Q: The target is a bacterial peptidase C51 domain-containing protein, possibly just one domain of it, and the binder is a nanobody.

Target: MSQPYIKVLNRTDPNRCNCVKYARSKVSSLPYGLWTLWSKKRSINSQKPKKYSVAIMNVGFWGHVGFVKKVGSNHLTIREANYKSCTITERHDTAKALKIIGYYAK

Starting design: QVQLVESGGGLVQAGGSLRLSCAASGAVRSIPLRTWFRQAPGKEREFVAAVLPSTGETTYLPSVKGRFTISRDNAKNTVYLQMSSLKPEDTAVYYCGGLVVLSPDRDDPKEYWGQGTQVTVSS

Backbone model:
Amino acid sequence: MSQPYIKVLNRTDPNRCNCVKYARSKVSSLPYGLWTLWSKKRSINSQKPKKYSVAIMNVGFWGHVGFVKKVGSNHLTIREANYKSCTITERHDTAKALKIIGYYAK
Amino acid sequence: QVQLVESGGGLVQAGGSLRLSCAASGAVRSIPLRTWFRQAPGKEREFVAAVLPSTGETTYLPSVKGRFTISRDNAKNTVYLQMSSLKPEDTAVYYCGGLVVLSPDRDDPKEYWGQGTQVTVSS
Repeated sequence: MSQPYIKVLNRTDPNRCNCVKYARSKVSSLPYGLWTLWSKKRSINSQKPKKYSVAIMNVGFWGHVGFVKKVGSNHLTIREANYKSCTITERHDTAKALKIIGYYAK
Repeated sequence: QVQLVESGGGLVQAGGSLRLSCAASGAVRSIPLRTWFRQAPGKEREFVAAVLPSTGETTYLPSVKGRFTISRDNAKNTVYLQMSSLKPEDTAVYYCGGLVVLSPDRDDPKEYWGQGTQVTVSS
């Protein structure tokens, strides 16, 4: 039985204050120029979750991205920088609860 | 260094209009994204409008679409927010913003913000 969670993974990663830098450190092909939700949306190339892809999230004008670590039947595990200010966190929840609107898959 | 200065705020009756201006100065040749945000007391800062000066493309907060128009004058490094059909819920401090790209390979554009201009809409 999968329960939603958030946990802090570390506070030392050099990319911990920038979600795009962190995601690119895991998926090196992620395009540059992803400053706003509008520009992040243009990187979407899949509507299906994929392990080791980048999730794009609708969280206001700037948007957010996270690294997809695991894909379950109804839940995803994502790792992301700066969801909690300047930390690396892991979240586990549904795509809807995570506000995911699409994915960038290599 | 970039400086952004807002002007044009004030008190206006509901249904009225105001035009906000945001002049950019300093070490700026172009600012690839110009924005307006607002913040009402006790609320988080809210996106209002943005323009790409190079193409003129715009985007708006849905609740202001059709009432507010962002525009630019690239020769003056100035953007405007024409506000019409104003409502009491538009009452806020309005901030202009700009994003400067130091290099095309950077993920961290530098953000610049003005000091804000108050808009108060009375019923």

How does the starting design sit?

A: It finds no reliable placement on the target. All structures and binding effects here are computed, not measured. Positions run sequentially along each chain, not by an antibody numbering scheme.

Q: The first mutant changes the binder's T to N at position 59, in CDR2, and P to F at position 109, in CDR3. What happens?

A: The modelled interface improves, making this the running best. N59 lies against the target's W38, and F109 against its W35. An aromatic ring suits a tryptophan neighbor, though neither edit can take the credit alone.

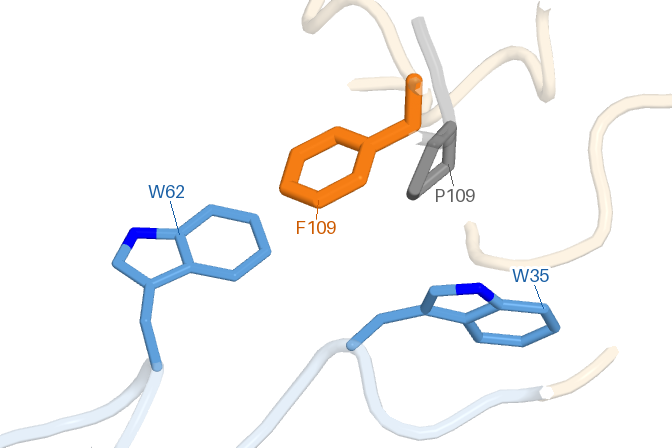
P to F at position 109 near the target's W35 and W62, with the old side chain gray, the new one orange and target residues blue. Throughout, dashed lines are the polar contacts of just the one model drawn; the text goes by what most predictions agree on, which may be fewer bonds.

Q: What about V to R at position 101 with D to G at position 108, both in CDR3?

A: The calculation strongly disfavors them, and no dependable pose remains. V101 rests on the target's W35, while D108 forms a salt bridge with its K21. The mutant puts charge at a hydrophobic contact and removes an ion pair; either could be responsible.

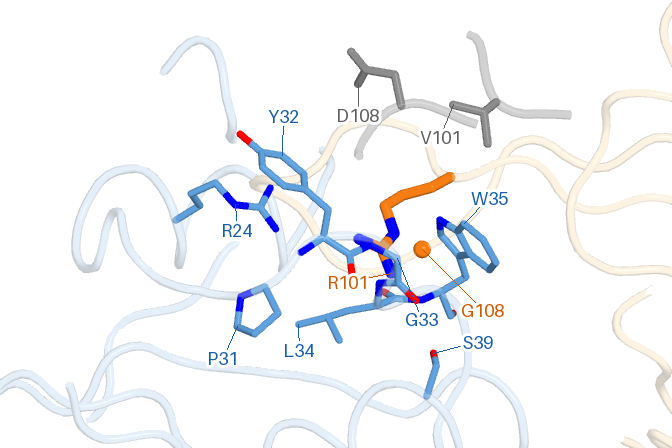
V to R at position 101 and D to G at position 108, overlaid on the earlier pose near the target's R24, Y32 and W35.

Q: And E to D at position 57, in CDR2, with E to F at position 111, in CDR3?

A: This is a far better predicted binder and becomes the running best. The shorter D57 keeps the salt bridge to the target's R42, trading a hydrogen bond to W38 for packing. F111 gives up a hydrogen bond to the target's W62 but sets a ring against it, plausibly a better match than an acid. The binder's F109 now reaches W62 too, while its D107 leaves the target's Y32.

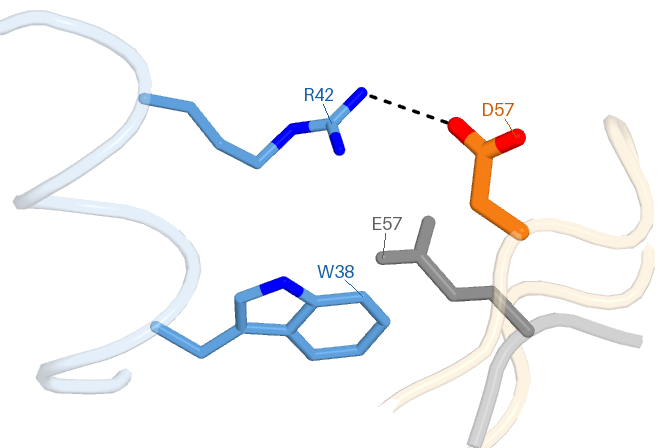
E to D at position 57 beside the target's W38 and R42.

Q: How do L to W at position 99 and R to D at position 106 fare in CDR3?

A: The modelled interface deteriorates sharply, and the placement becomes uncertain. In the running best, L99 touches the target's W35, and R106 grazes Y32 and W35. Tryptophan may be too bulky, but the charge reversal could also matter.

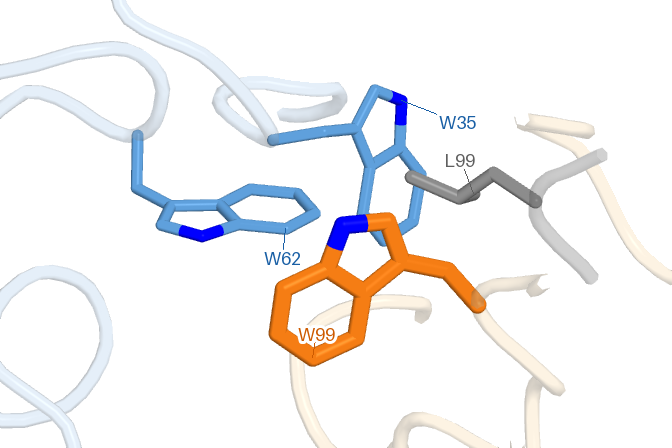
L to W at position 99 with the target's W35 and W62.

Q: What about D to E at position 107, also in CDR3, with F to W at position 111?

A: They are predicted to impair binding greatly. E107 keeps the salt bridge to the target's R24 and contact with K21, and adds Y32, but loses a backbone hydrogen bond to N18. W111 still meets the target's W62. Both edits preserve the chemistry while adding size, suggesting a close fit at one site or both.

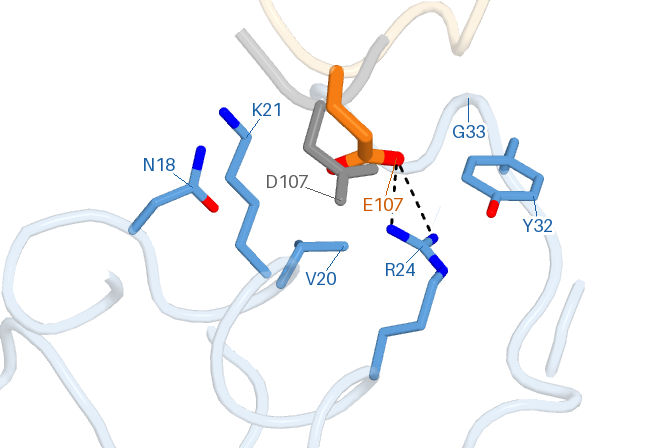
D to E at position 107 among the target's N18, K21, R24 and Y32.

Q: And N to D at position 59 with F to S at position 109?

A: This mutant is predicted to bind much more weakly. D59 stays against the target's W38, but serine only brushes W35, where phenylalanine covers both W35 and W62. Losing that ring is a likely cost, even though the binder's D107 regains the target's Y32.

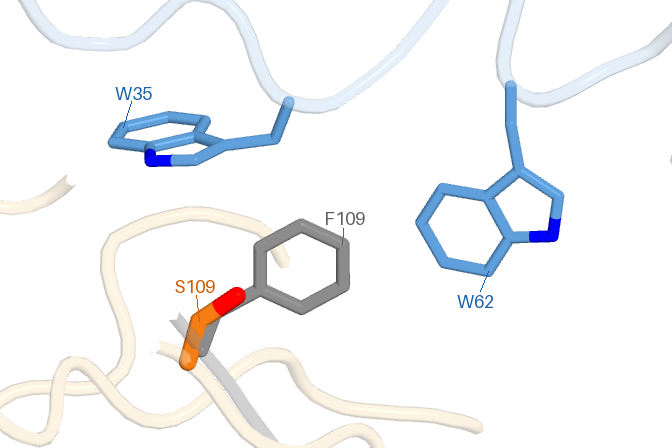
F to S at position 109 beside the target's W35 and W62.

Q: What comes of T to Y at position 58, in CDR2, with F to Y at position 111?

A: The calculation disfavors the pair. Position 58 only skims the target's W38 with either side chain, and Y111 keeps the W62 contact. The contacts do not explain the decline.

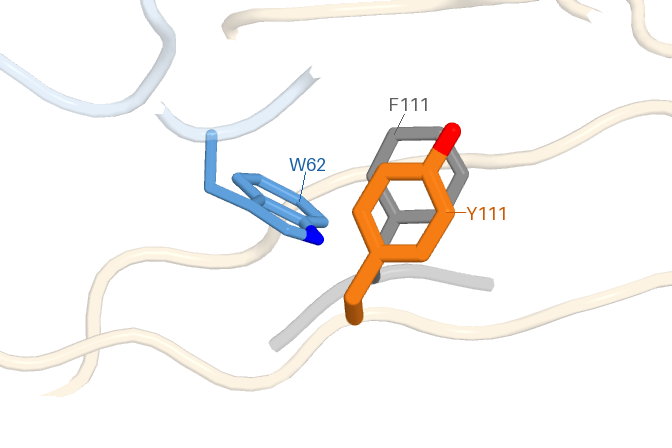
F to Y at position 111 next to the target's W62.

Q: Suppose F to Y at position 111 comes with N to D at position 59 instead?

A: The result is a poorer predicted binder than the running best. Contacts with the target's W62 and W38 persist. An added hydroxyl or charge may be awkward beside these rings, but neither edit is tested alone.

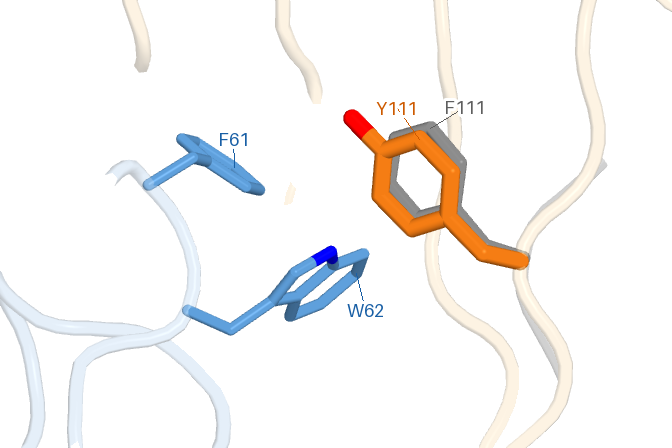
F to Y at position 111 near the target's F61 and W62.

Q: What about L to F at position 52 and T to F at position 58, both in CDR2?

A: Predicted binding weakens. F52 keeps leucine's contact with the target's W38 and adds W35, while F58 remains at the fringe of W38. The extra contact brings no net benefit, for reasons that are unclear.

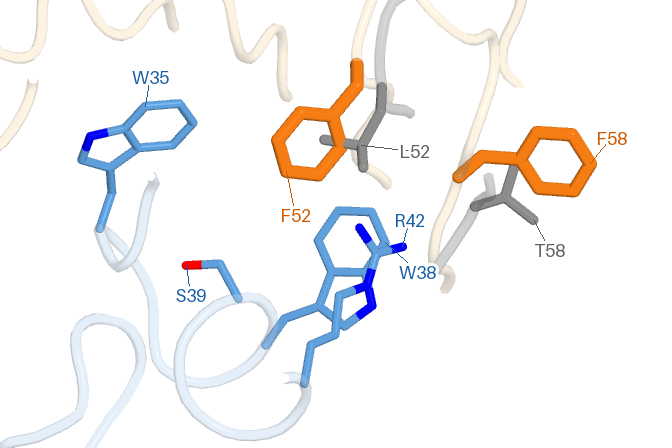
L to F at position 52 and T to F at position 58 near the target's W35, W38 and R42.

Q: And T to Y at position 58 with N to W at position 59?

A: The modelled interface deteriorates greatly. W59 still meets the target's W38, but the binder's Y58, A50 and D57 lose it, and D57's salt bridge to R42 breaks. The binder's D105 picks up the target's Y32. Two large rings may displace CDR2.

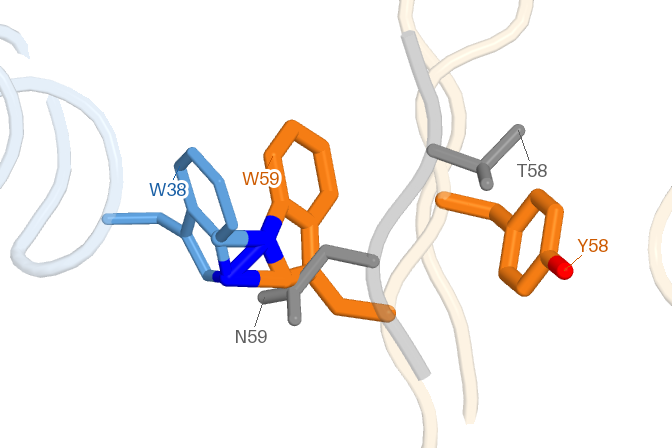
N to W at position 59 and T to Y at position 58 around the target's W38.

Q: How about R to P at position 106 with D to N at position 107?

A: Together they are strongly disfavored by the calculation. P106 settles against the target's Y32. N107 keeps the N18 and K21 contacts, but its link to R24 becomes a hydrogen bond rather than a salt bridge. The binder's V101 also loses W35 and F109 loses W62, so proline may be reshaping the loop.

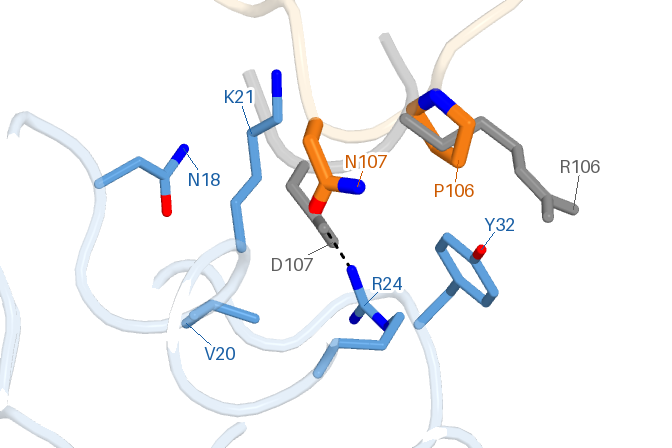
D to N at position 107 and R to P at position 106 near the target's N18, K21, R24 and Y32.

Q: What does L to S at position 33, in CDR1, do alongside R to N at position 106?

A: It makes a far poorer predicted binder. Serine loses leucine's hold on the target's W38. N106 gains a backbone hydrogen bond to W35, and the binder's T35 reaches the target's F61, but these apparently cannot offset the lost leucine or arginine.

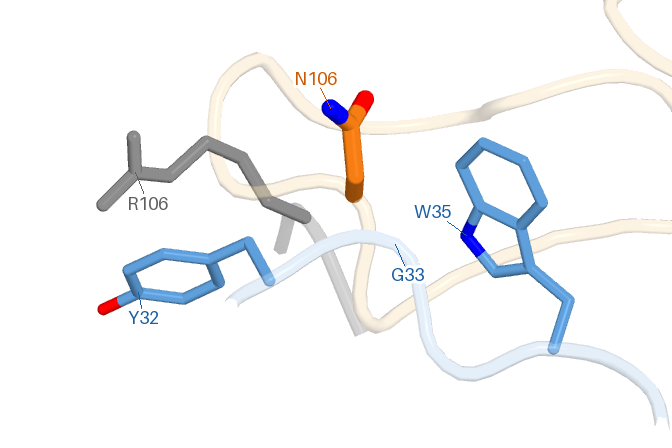
R to N at position 106 beside the target's Y32, G33 and W35.

Q: And N to L at position 59 with F to Y at position 109?

A: They are predicted to impair binding. L59 keeps the target's W38, Y109 keeps W35 and W62, and the binder's D105 gains Y32. Nothing in these contacts accounts for the drop.

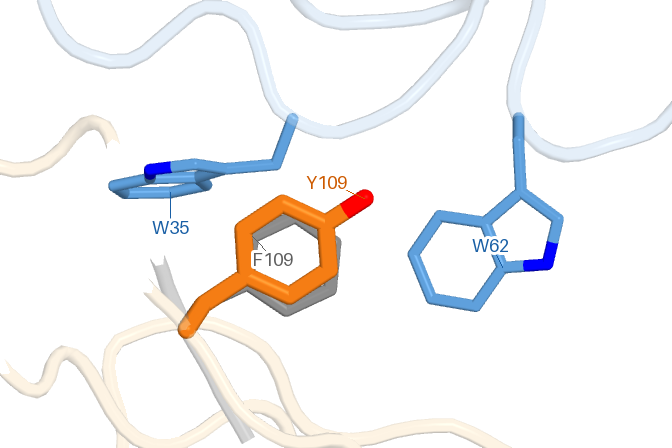
F to Y at position 109 with the target's W35 and W62.

Q: What about R to L at position 106 with D to Y at position 107?

A: Predicted binding is much weaker. L106 only grazes the target's W35. Y107 touches its K21, R24 and Y32 and hydrogen-bonds to N18 and R24, but cannot form a salt bridge. The binder's D108 also loses its bridge to K21, suggesting that this basic patch prefers charge to bulk.

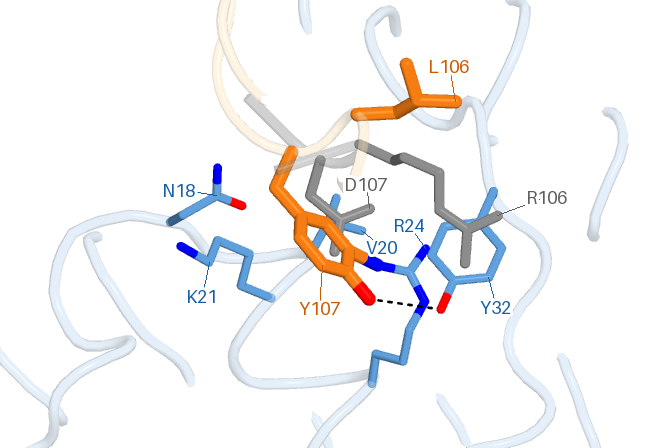
D to Y at position 107 and R to L at position 106 near the target's K21, R24 and Y32.

Q: How do L to M at position 52 and P to G at position 104, in CDR3, turn out?

A: This mutant is predicted to bind more tightly and becomes the running best. Flexible methionine keeps the target's W38 and also reaches R42. Position 104 makes no lasting contact either way, though glycine may let the loop relax, as the binder's D107 regains the target's Y32. Either edit could contribute.

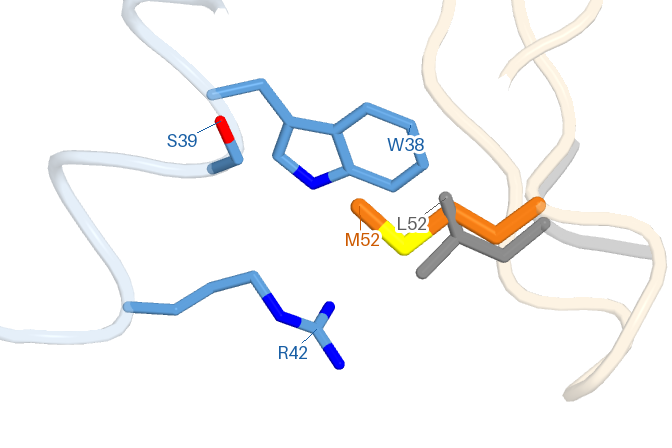
L to M at position 52 beside the target's W38, S39 and R42.

Q: And T to M at position 58 with L to F at position 99?

A: The modelled interface deteriorates sharply. M58 stays marginal to the target's W38. F99 extends beyond W35 to T36, F61 and W62, but the binder's V101 loses W35 and F109 loses W62. The ring seems to crowd out its neighbors.

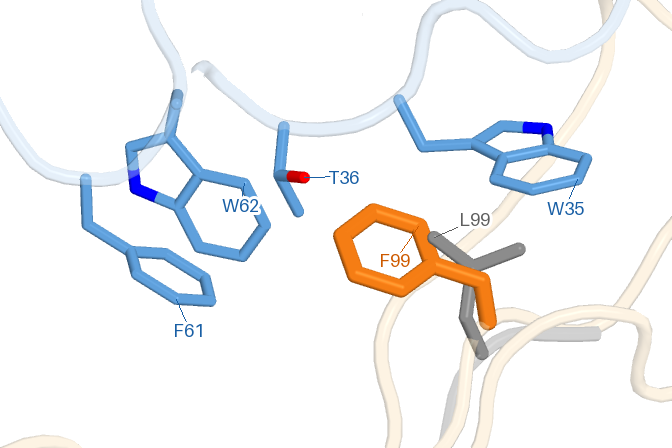
L to F at position 99 among the target's W35, T36, F61 and W62.

Q: What about R to A at position 106 with F to H at position 109?

A: The calculation disfavors them. A106 retains the target's Y32 and adds a backbone hydrogen bond to W35. However, the smaller, more polar H109 keeps only W35, dropping W62, and the binder's V101 loses W35. Thinner cover on the tryptophans may explain it.

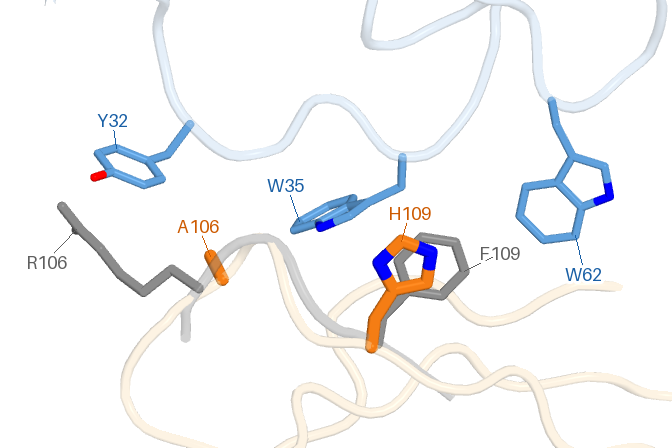
R to A at position 106 and F to H at position 109 near the target's Y32, W35 and W62.

Q: Which design is best overall?

A: The one carrying M52, D57, N59, G104, F109 and F111. It is a far better predicted binder than the start, with a confidently modelled interface.

Final design: QVQLVESGGGLVQAGGSLRLSCAASGAVRSIPLRTWFRQAPGKEREFVAAVMPSTGDTNYLPSVKGRFTISRDNAKNTVYLQMSSLKPEDTAVYYCGGLVVLSGDRDDFKFYWGQGTQVTVSS

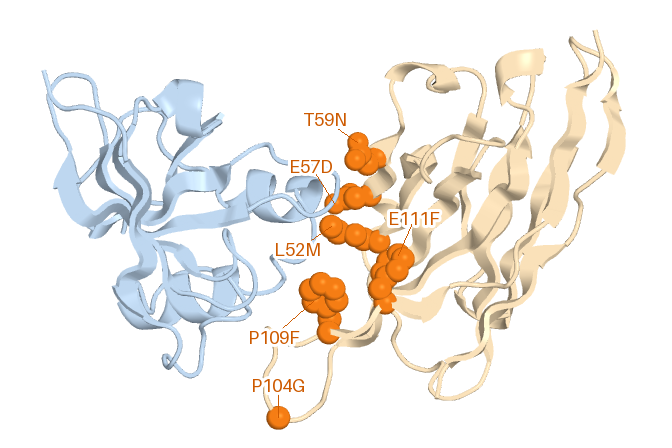
The whole final complex, with the target pale blue, the binder pale orange and side chains that differ from the start as orange spheres.

Q: What does this target want from a binder?

A: The predictions favor closely fitted cover for its aromatic residues. The target's W35 takes the binder's P32, L33, L99, V101 and F109, and W62 takes phenylalanines at 109 and 111. The target's W38 takes the modestly sized L33, A50, M52, D57 and N59, while its F61 meets the framework's F37 and F47.

They also favor aspartates facing the target's basic residues: D57 for R42, D107 for R24, and D105 and D108 for K21. The binder's R106 lies against the target's Y32, and every mutant replacing it is disfavored.

Because edits come in pairs, individual blame is tentative. Still, the predictions argue against aromatic bulk at binder positions 58, 59 and 99, small polar residues at 33 and 109, replacing either phenylalanine at 109 or 111, and neutralizing 107 or 108. New contacts tend not to help when they displace existing packing or salt bridges.